Q: A phenylalanine sits on a helix of a Paraburkholderia copper chaperone, among acidic neighbours. How does a nanobody meet such a site? Residues are numbered sequentially along each chain, not by an antibody scheme.

The target, possibly one domain of the protein: MKSRRKHSAKVRKVFNRYFDGRAKMKFSVKEAIHSDDISRIERAMKSVDGDAKVDVNVTTNTVSVDSWLMPEEFFVAFYDEDYNVGILEA

The starting nanobody: EVQLVESGGGLVQAGGSLRLSCAASGSTLSDNVNRWYRQAPGKQRELVASIFISGRTEYVDSVKGRFTISRDNAENTLYLQMNSLKPEDTAVYYCWDLDIFNDGRNYWGQGTQVTVSS

A: That is target Phe75, which CDR3 covers along with nearby Tyr79, Val11 and Val14. CDR2 meets target Glu72 and Glu73, while CDR1 reaches His7, Ser8, Val76 and Asp80. All structures and binding outcomes here are computed, with no affinity measurements behind them.

Q: What does Val33Leu do in CDR1?

A: Predicted binding is weaker. Valine rests on target Val76; leucine keeps that contact and reaches Glu72, perhaps crowding the acid.

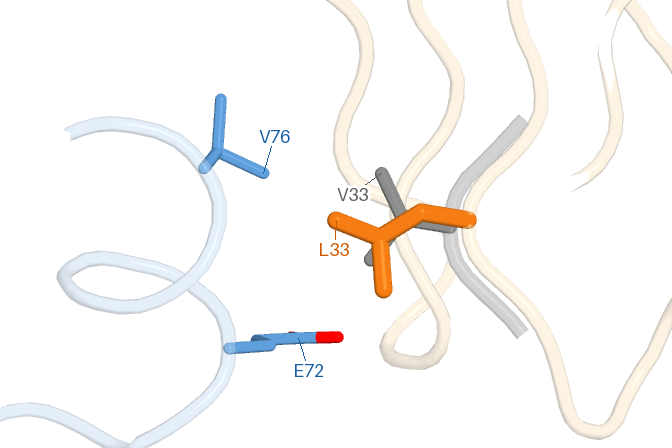
Val33Leu beside target Glu72 and Val76, with the old side chain gray, the new one orange and target residues blue. Dashes in these pictures mark polar contacts in a single prediction; the description keeps to bonds found in a majority of the models.

Q: And Ser54Lys/Asn102His/Asn106Val?

A: The variant ranks worse. Ser54 hydrogen-bonds to target Glu72 through backbone and side chain, whereas lysine lies against target Phe15. Val106 settles on target Tyr79, position 102 stays unengaged, and binder Ser30 loses its bond to target His7. The lost bonds may matter, though no substitution is isolated.

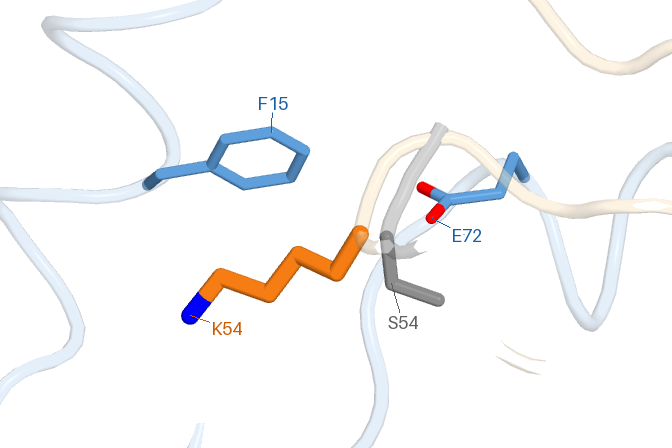
Ser54Lys with target Phe15 and Glu72.

Q: What about Phe101Trp in CDR3?

A: Predicted binding is essentially unchanged, so the starting design stays. Either ring covers target Val11, Val14 and Ile87. Tryptophan lets go of target Lys10, while binder Asp103 gains contact with target Lys30.

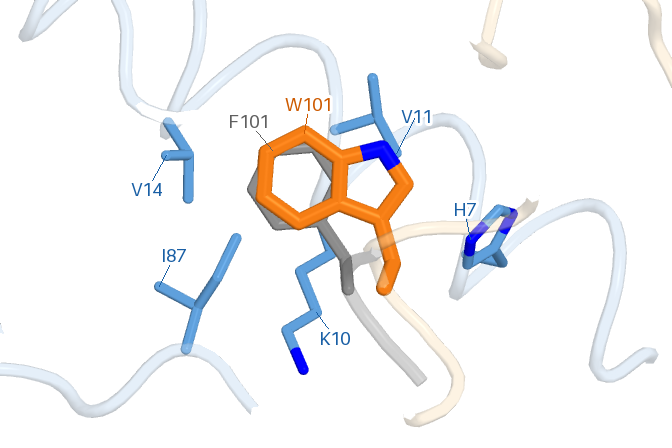
Phe101Trp among target Lys10, Val11, Val14 and Ile87.

Q: Phe101Asp at the same spot?

A: It is predicted to be harmless, without displacing the incumbent. Aspartate leaves the hydrophobic patch, keeps the backbone bond to target Lys10 and bonds to Ser8. Binder Ser30 and Asp31 lose their bonds to target His7 and Ser8. The contacts do not readily explain this tolerance.

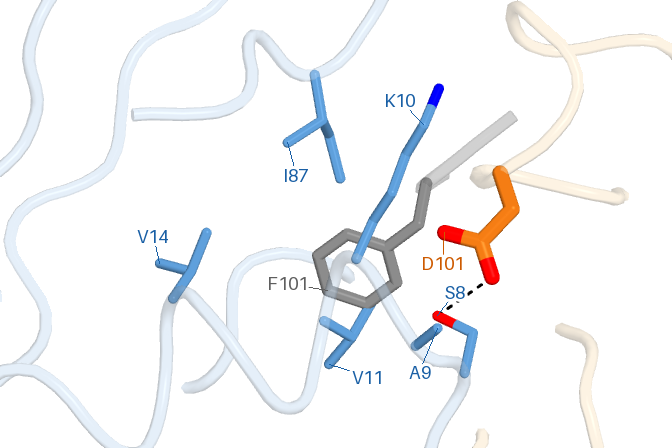
Phe101Asp near target Ser8, Lys10 and Val11.

Q: How does Ile53His fare in CDR2?

A: It ranks far worse, with no reliable complex emerging. Isoleucine nestles against target Phe15 and Glu72, its backbone bonding to the latter. A polar ring probably fits that space poorly.

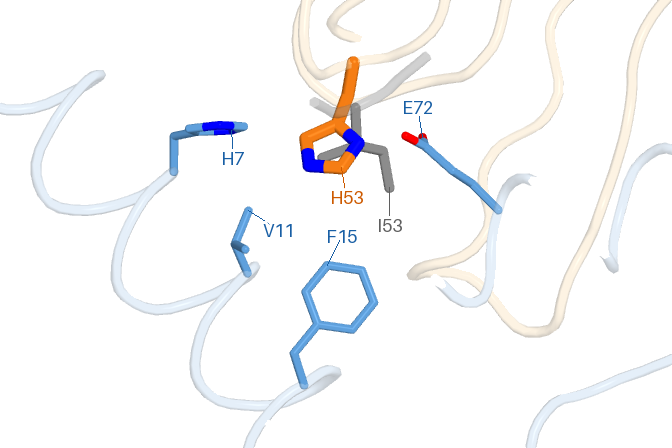
Ile53His near target Phe15 and Glu72.

Q: What comes of Thr28Ile/Ser54Thr/Asp103Gly?

A: The modelled interaction gets stronger, and this becomes the incumbent. Position 28 makes no lasting contact either way, Thr54 preserves the bonds to target Glu72, and Gly103 keeps the backbone bond to target Lys30. Binder Asp99 gains a salt bridge with target Lys10. Glycine may let CDR3 settle differently, but the credit cannot be divided.

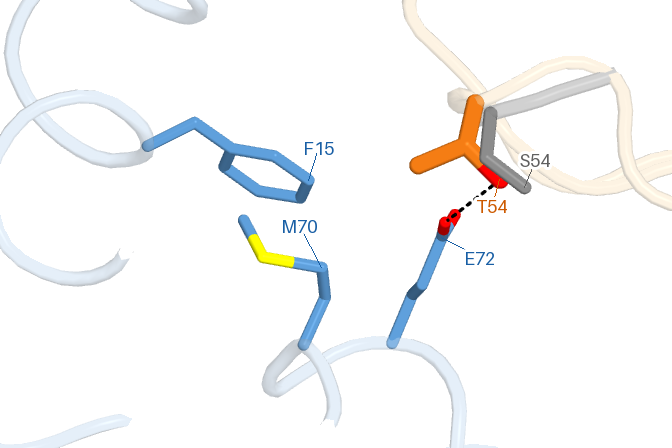
Ser54Thr with target Phe15, Met70 and Glu72.

Q: From there, Arg56Met/Asp99Glu/Ile100Phe?

A: Predicted binding is sharply reduced, and the placement becomes uncertain. In the incumbent, Arg56 pairs with target Glu73, Asp99 pairs with Lys10, and Ile100 fits among target Phe15, Glu72, Phe75 and Ile87. Lost charge, added length or added bulk could each be responsible.

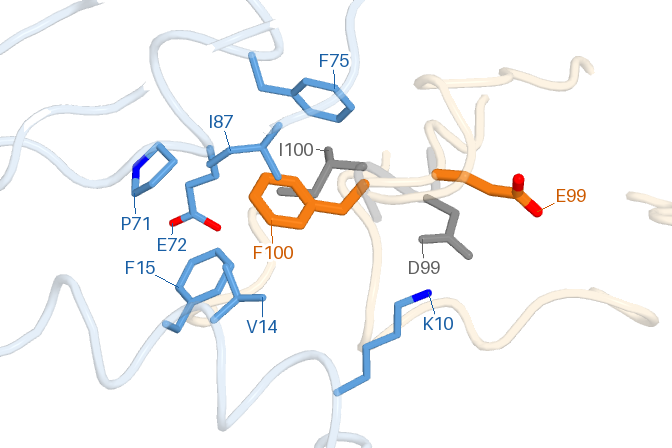
Ile100Phe and Asp99Glu near target Lys10, Glu72 and Phe75.

Q: And Ile100Val alone?

A: The modelled interaction gets weaker. Of isoleucine's target partners, valine retains only Phe75, and binder Asp99 loses its salt bridge. It seems too short to fill the space.

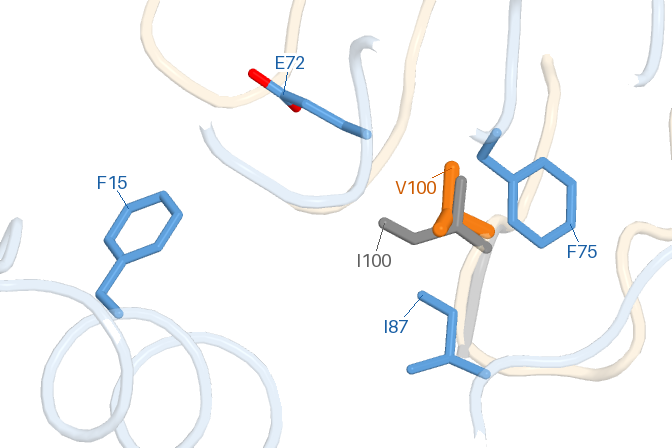
Ile100Val among target Phe15, Glu72, Phe75 and Ile87.

Q: What happens with Arg35Lys in CDR1?

A: It is predicted to be very harmful, leaving no dependable pose. Arginine forms a salt bridge with target Asp80. Lysine keeps the charge, so arginine's reach and forked hydrogen-bonding tip probably matter.

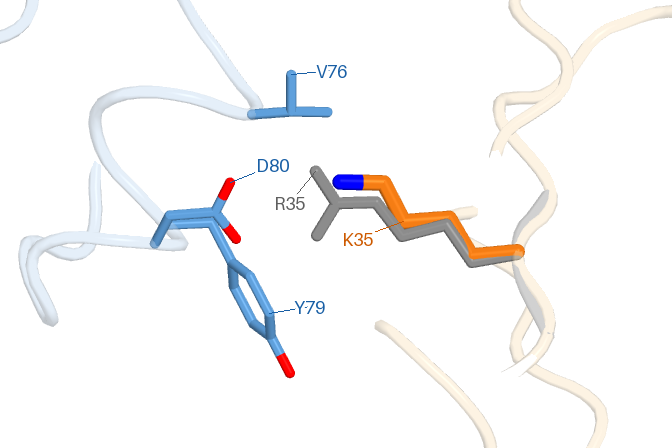
Arg35Lys, laid onto the earlier pose, near target Val76, Tyr79 and Asp80.

Q: Phe52Leu in CDR2?

A: Predicted binding is much weaker. The ring spans target Glu72, Glu73 and Val76, but leucine touches only Glu72. Although binder Thr54 gains packing there, CDR3 loses contacts with target Lys10, Glu72 and Ile87, suggesting that the ring helps seat the whole interface.

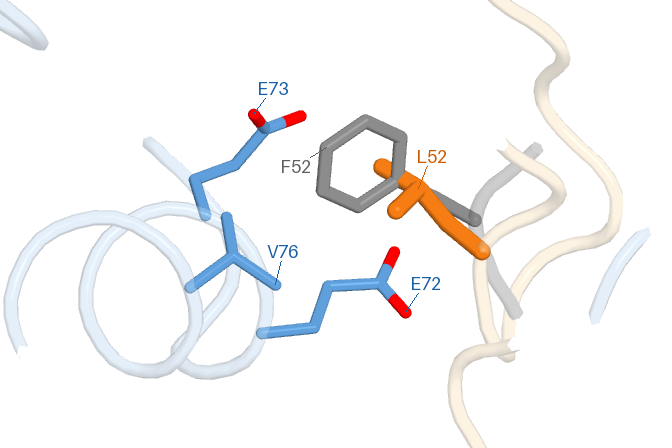
Phe52Leu against target Glu72, Glu73 and Val76.

Q: How about Leu98Phe in CDR3?

A: It ranks worse. Leucine touches target Phe75, and phenylalanine adds Val76 and Tyr79. However, binder Ile100 and Phe101 both leave target Ile87, so the rigid ring may displace the loop.

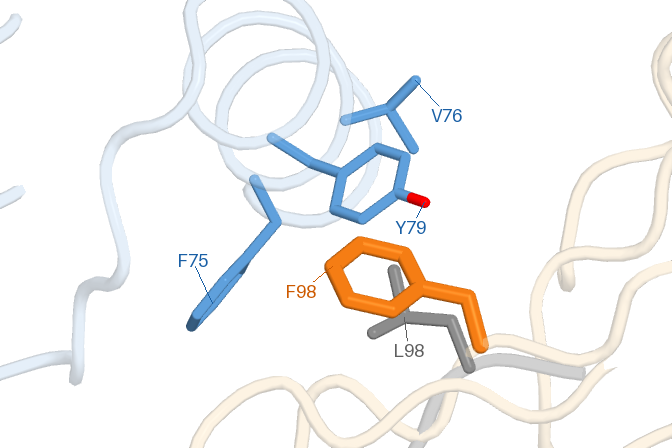
Leu98Phe beside target Phe75, Val76 and Tyr79.

Q: And Ile28Val/Ile53Leu/Gly104Asn?

A: The variant ranks far worse and cannot be placed with confidence. Beforehand, Ile28 has no stable partner, Ile53 sits on target Phe15 and Glu72, and Gly104 grazes Phe75. Altered branching at 53 or lost flexibility at 104 are plausible but unseparated causes.

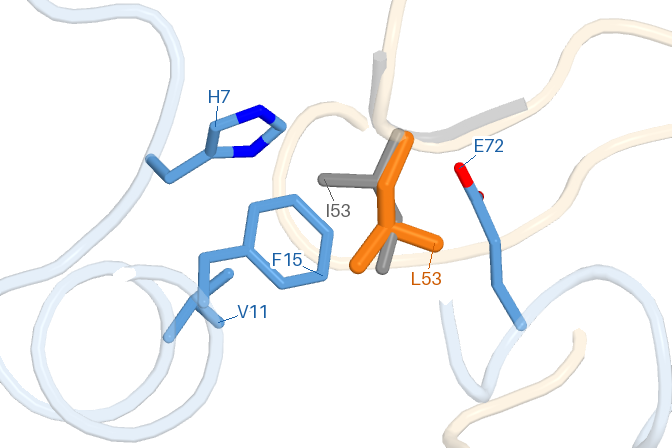
Ile53Leu near target Phe15 and Glu72.

Q: What does Leu98Met do?

A: Predicted binding is improved, making this the incumbent. Methionine extends leucine's contact with target Phe75 to Val76 and Tyr79, and binder Thr54 gains target Phe15. Phenylalanine reaches the same partners, but methionine's flexible chain apparently does so without pulling CDR3 off target Ile87.

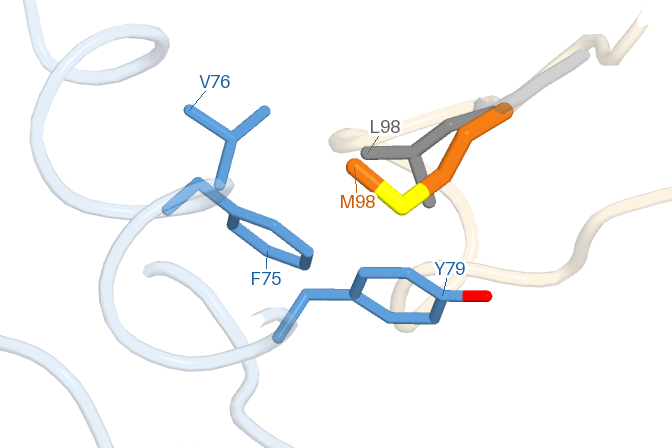
Leu98Met beside target Phe75, Val76 and Tyr79.

Q: On that background, Phe52Leu/Ile100Pro/Asn106Arg?

A: The modelled interaction gets far weaker, with no trustworthy arrangement. The original residues cover the target helix: Phe52 at Val76, Ile100 at Phe75 and Asn106 at Tyr79. Phe52Leu is already unfavourable alone, and proline may also distort CDR3.

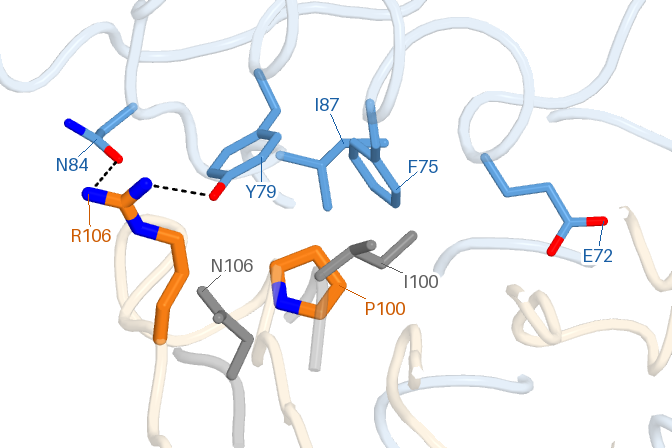
Ile100Pro and Asn106Arg near target Phe75, Tyr79 and Ile87.

Q: Arg35His/Ile100Tyr/Gly104Leu?

A: Predicted binding is greatly reduced, and the pose is unresolved. Short, mostly neutral histidine is unlikely to replace arginine's bridge to target Asp80. The other substitutions add bulk where Ile100 packs against target Phe75 and Gly104 skims it. Any could contribute.

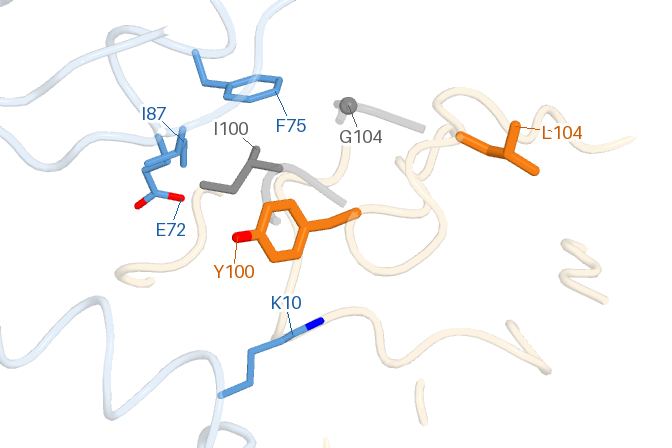
Ile100Tyr and Gly104Leu, laid onto the earlier pose, near target Glu72, Phe75 and Ile87.

Q: What of Phe52Glu?

A: It ranks far worse, yielding no credible complex. It removes the ring from target Val76 and would put an acid beside target Glu72 and Glu73, where repulsion is likely.

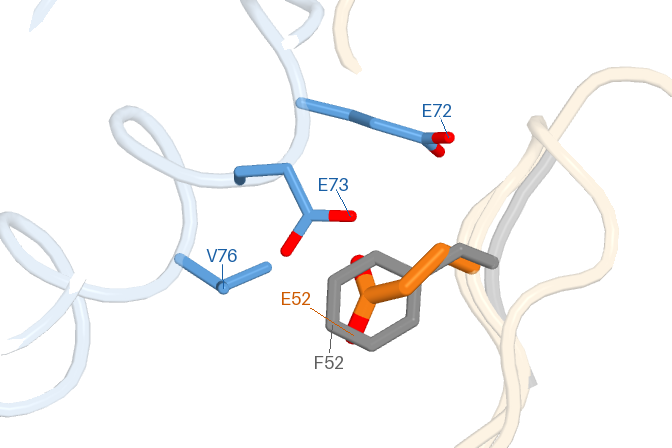
Phe52Glu, laid onto the earlier pose, with target Glu72, Glu73 and Val76.

Q: And Thr54Ser?

A: Predicted binding is about the same, and the incumbent keeps threonine. Serine loses contact with target Phe15 but holds the bonds to Glu72, so the hydroxyl seems to matter more than the methyl.

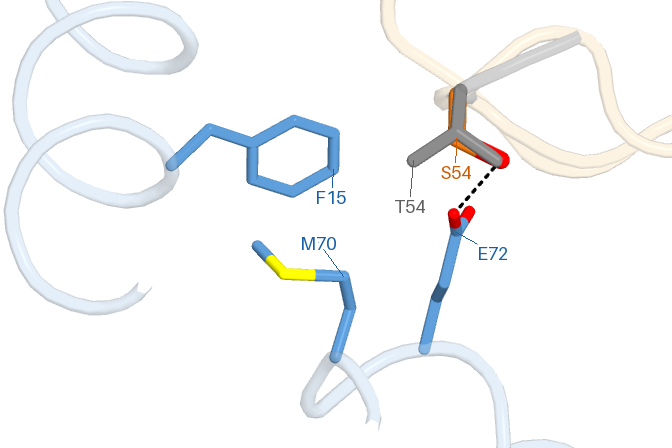
Thr54Ser with target Phe15, Met70 and Glu72.

Q: Trp96Arg in CDR3?

A: The substitution is predicted to be very harmful. Tryptophan both packs against and hydrogen-bonds to target Tyr79, which arginine only brushes, and binder Met98 leaves target Val76. New contacts from binder Arg35, Ile100 and Gly104 apparently cannot compensate.

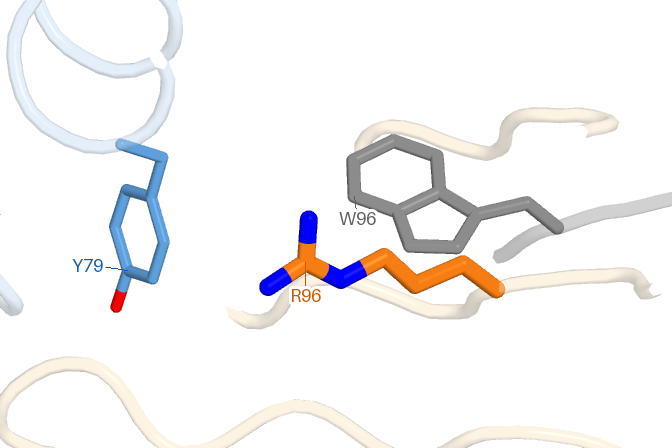
Trp96Arg beside target Tyr79.

Q: Which design is best overall?

A: The one carrying Thr28Ile/Ser54Thr/Leu98Met/Asp103Gly. It ranks far better than the start, though its predicted interface is only moderately confident.

Its sequence: EVQLVESGGGLVQAGGSLRLSCAASGSILSDNVNRWYRQAPGKQRELVASIFITGRTEYVDSVKGRFTISRDNAENTLYLQMNSLKPEDTAVYYCWDMDIFNGGRNYWGQGTQVTVSS

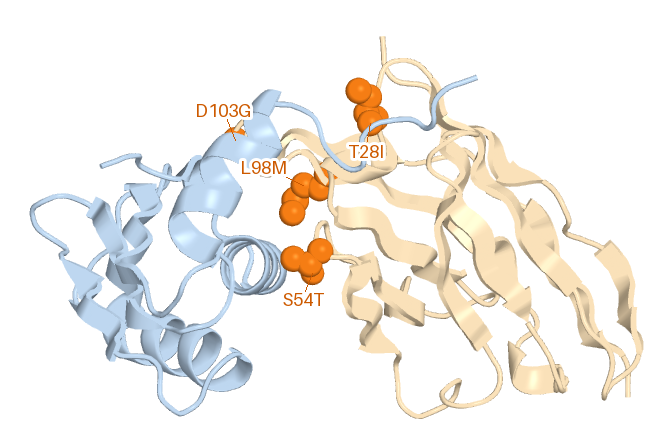
The final complex, with the target pale blue, the binder pale orange and side chains that differ from the start as orange spheres.

Q: What does this target want from a binder?

A: The predictions favor close-fitting hydrophobic cover of the helix from target Glu72 to Asp80. The binder supplies an aromatic ring at 52 and compact valine at 33 over target Val76, flexible methionine at 98 and isoleucine at 100 on Phe75, tryptophan at 96 against Tyr79, and isoleucine at 53 against Phe15.

Around that core, they favor arginine at binder position 35 for target Asp80 and a small hydroxyl residue at 54 for Glu72. Binder Arg56 and Asp99 also form salt bridges, though neither is varied alone, while 101 accepts very different side chains.

The predictions argue against shrinking 52 or 100, an acid at 52, histidine at 53, lysine at 35, arginine at 96, and extra bulk at 33 or a rigid ring at 98, even when these add contacts.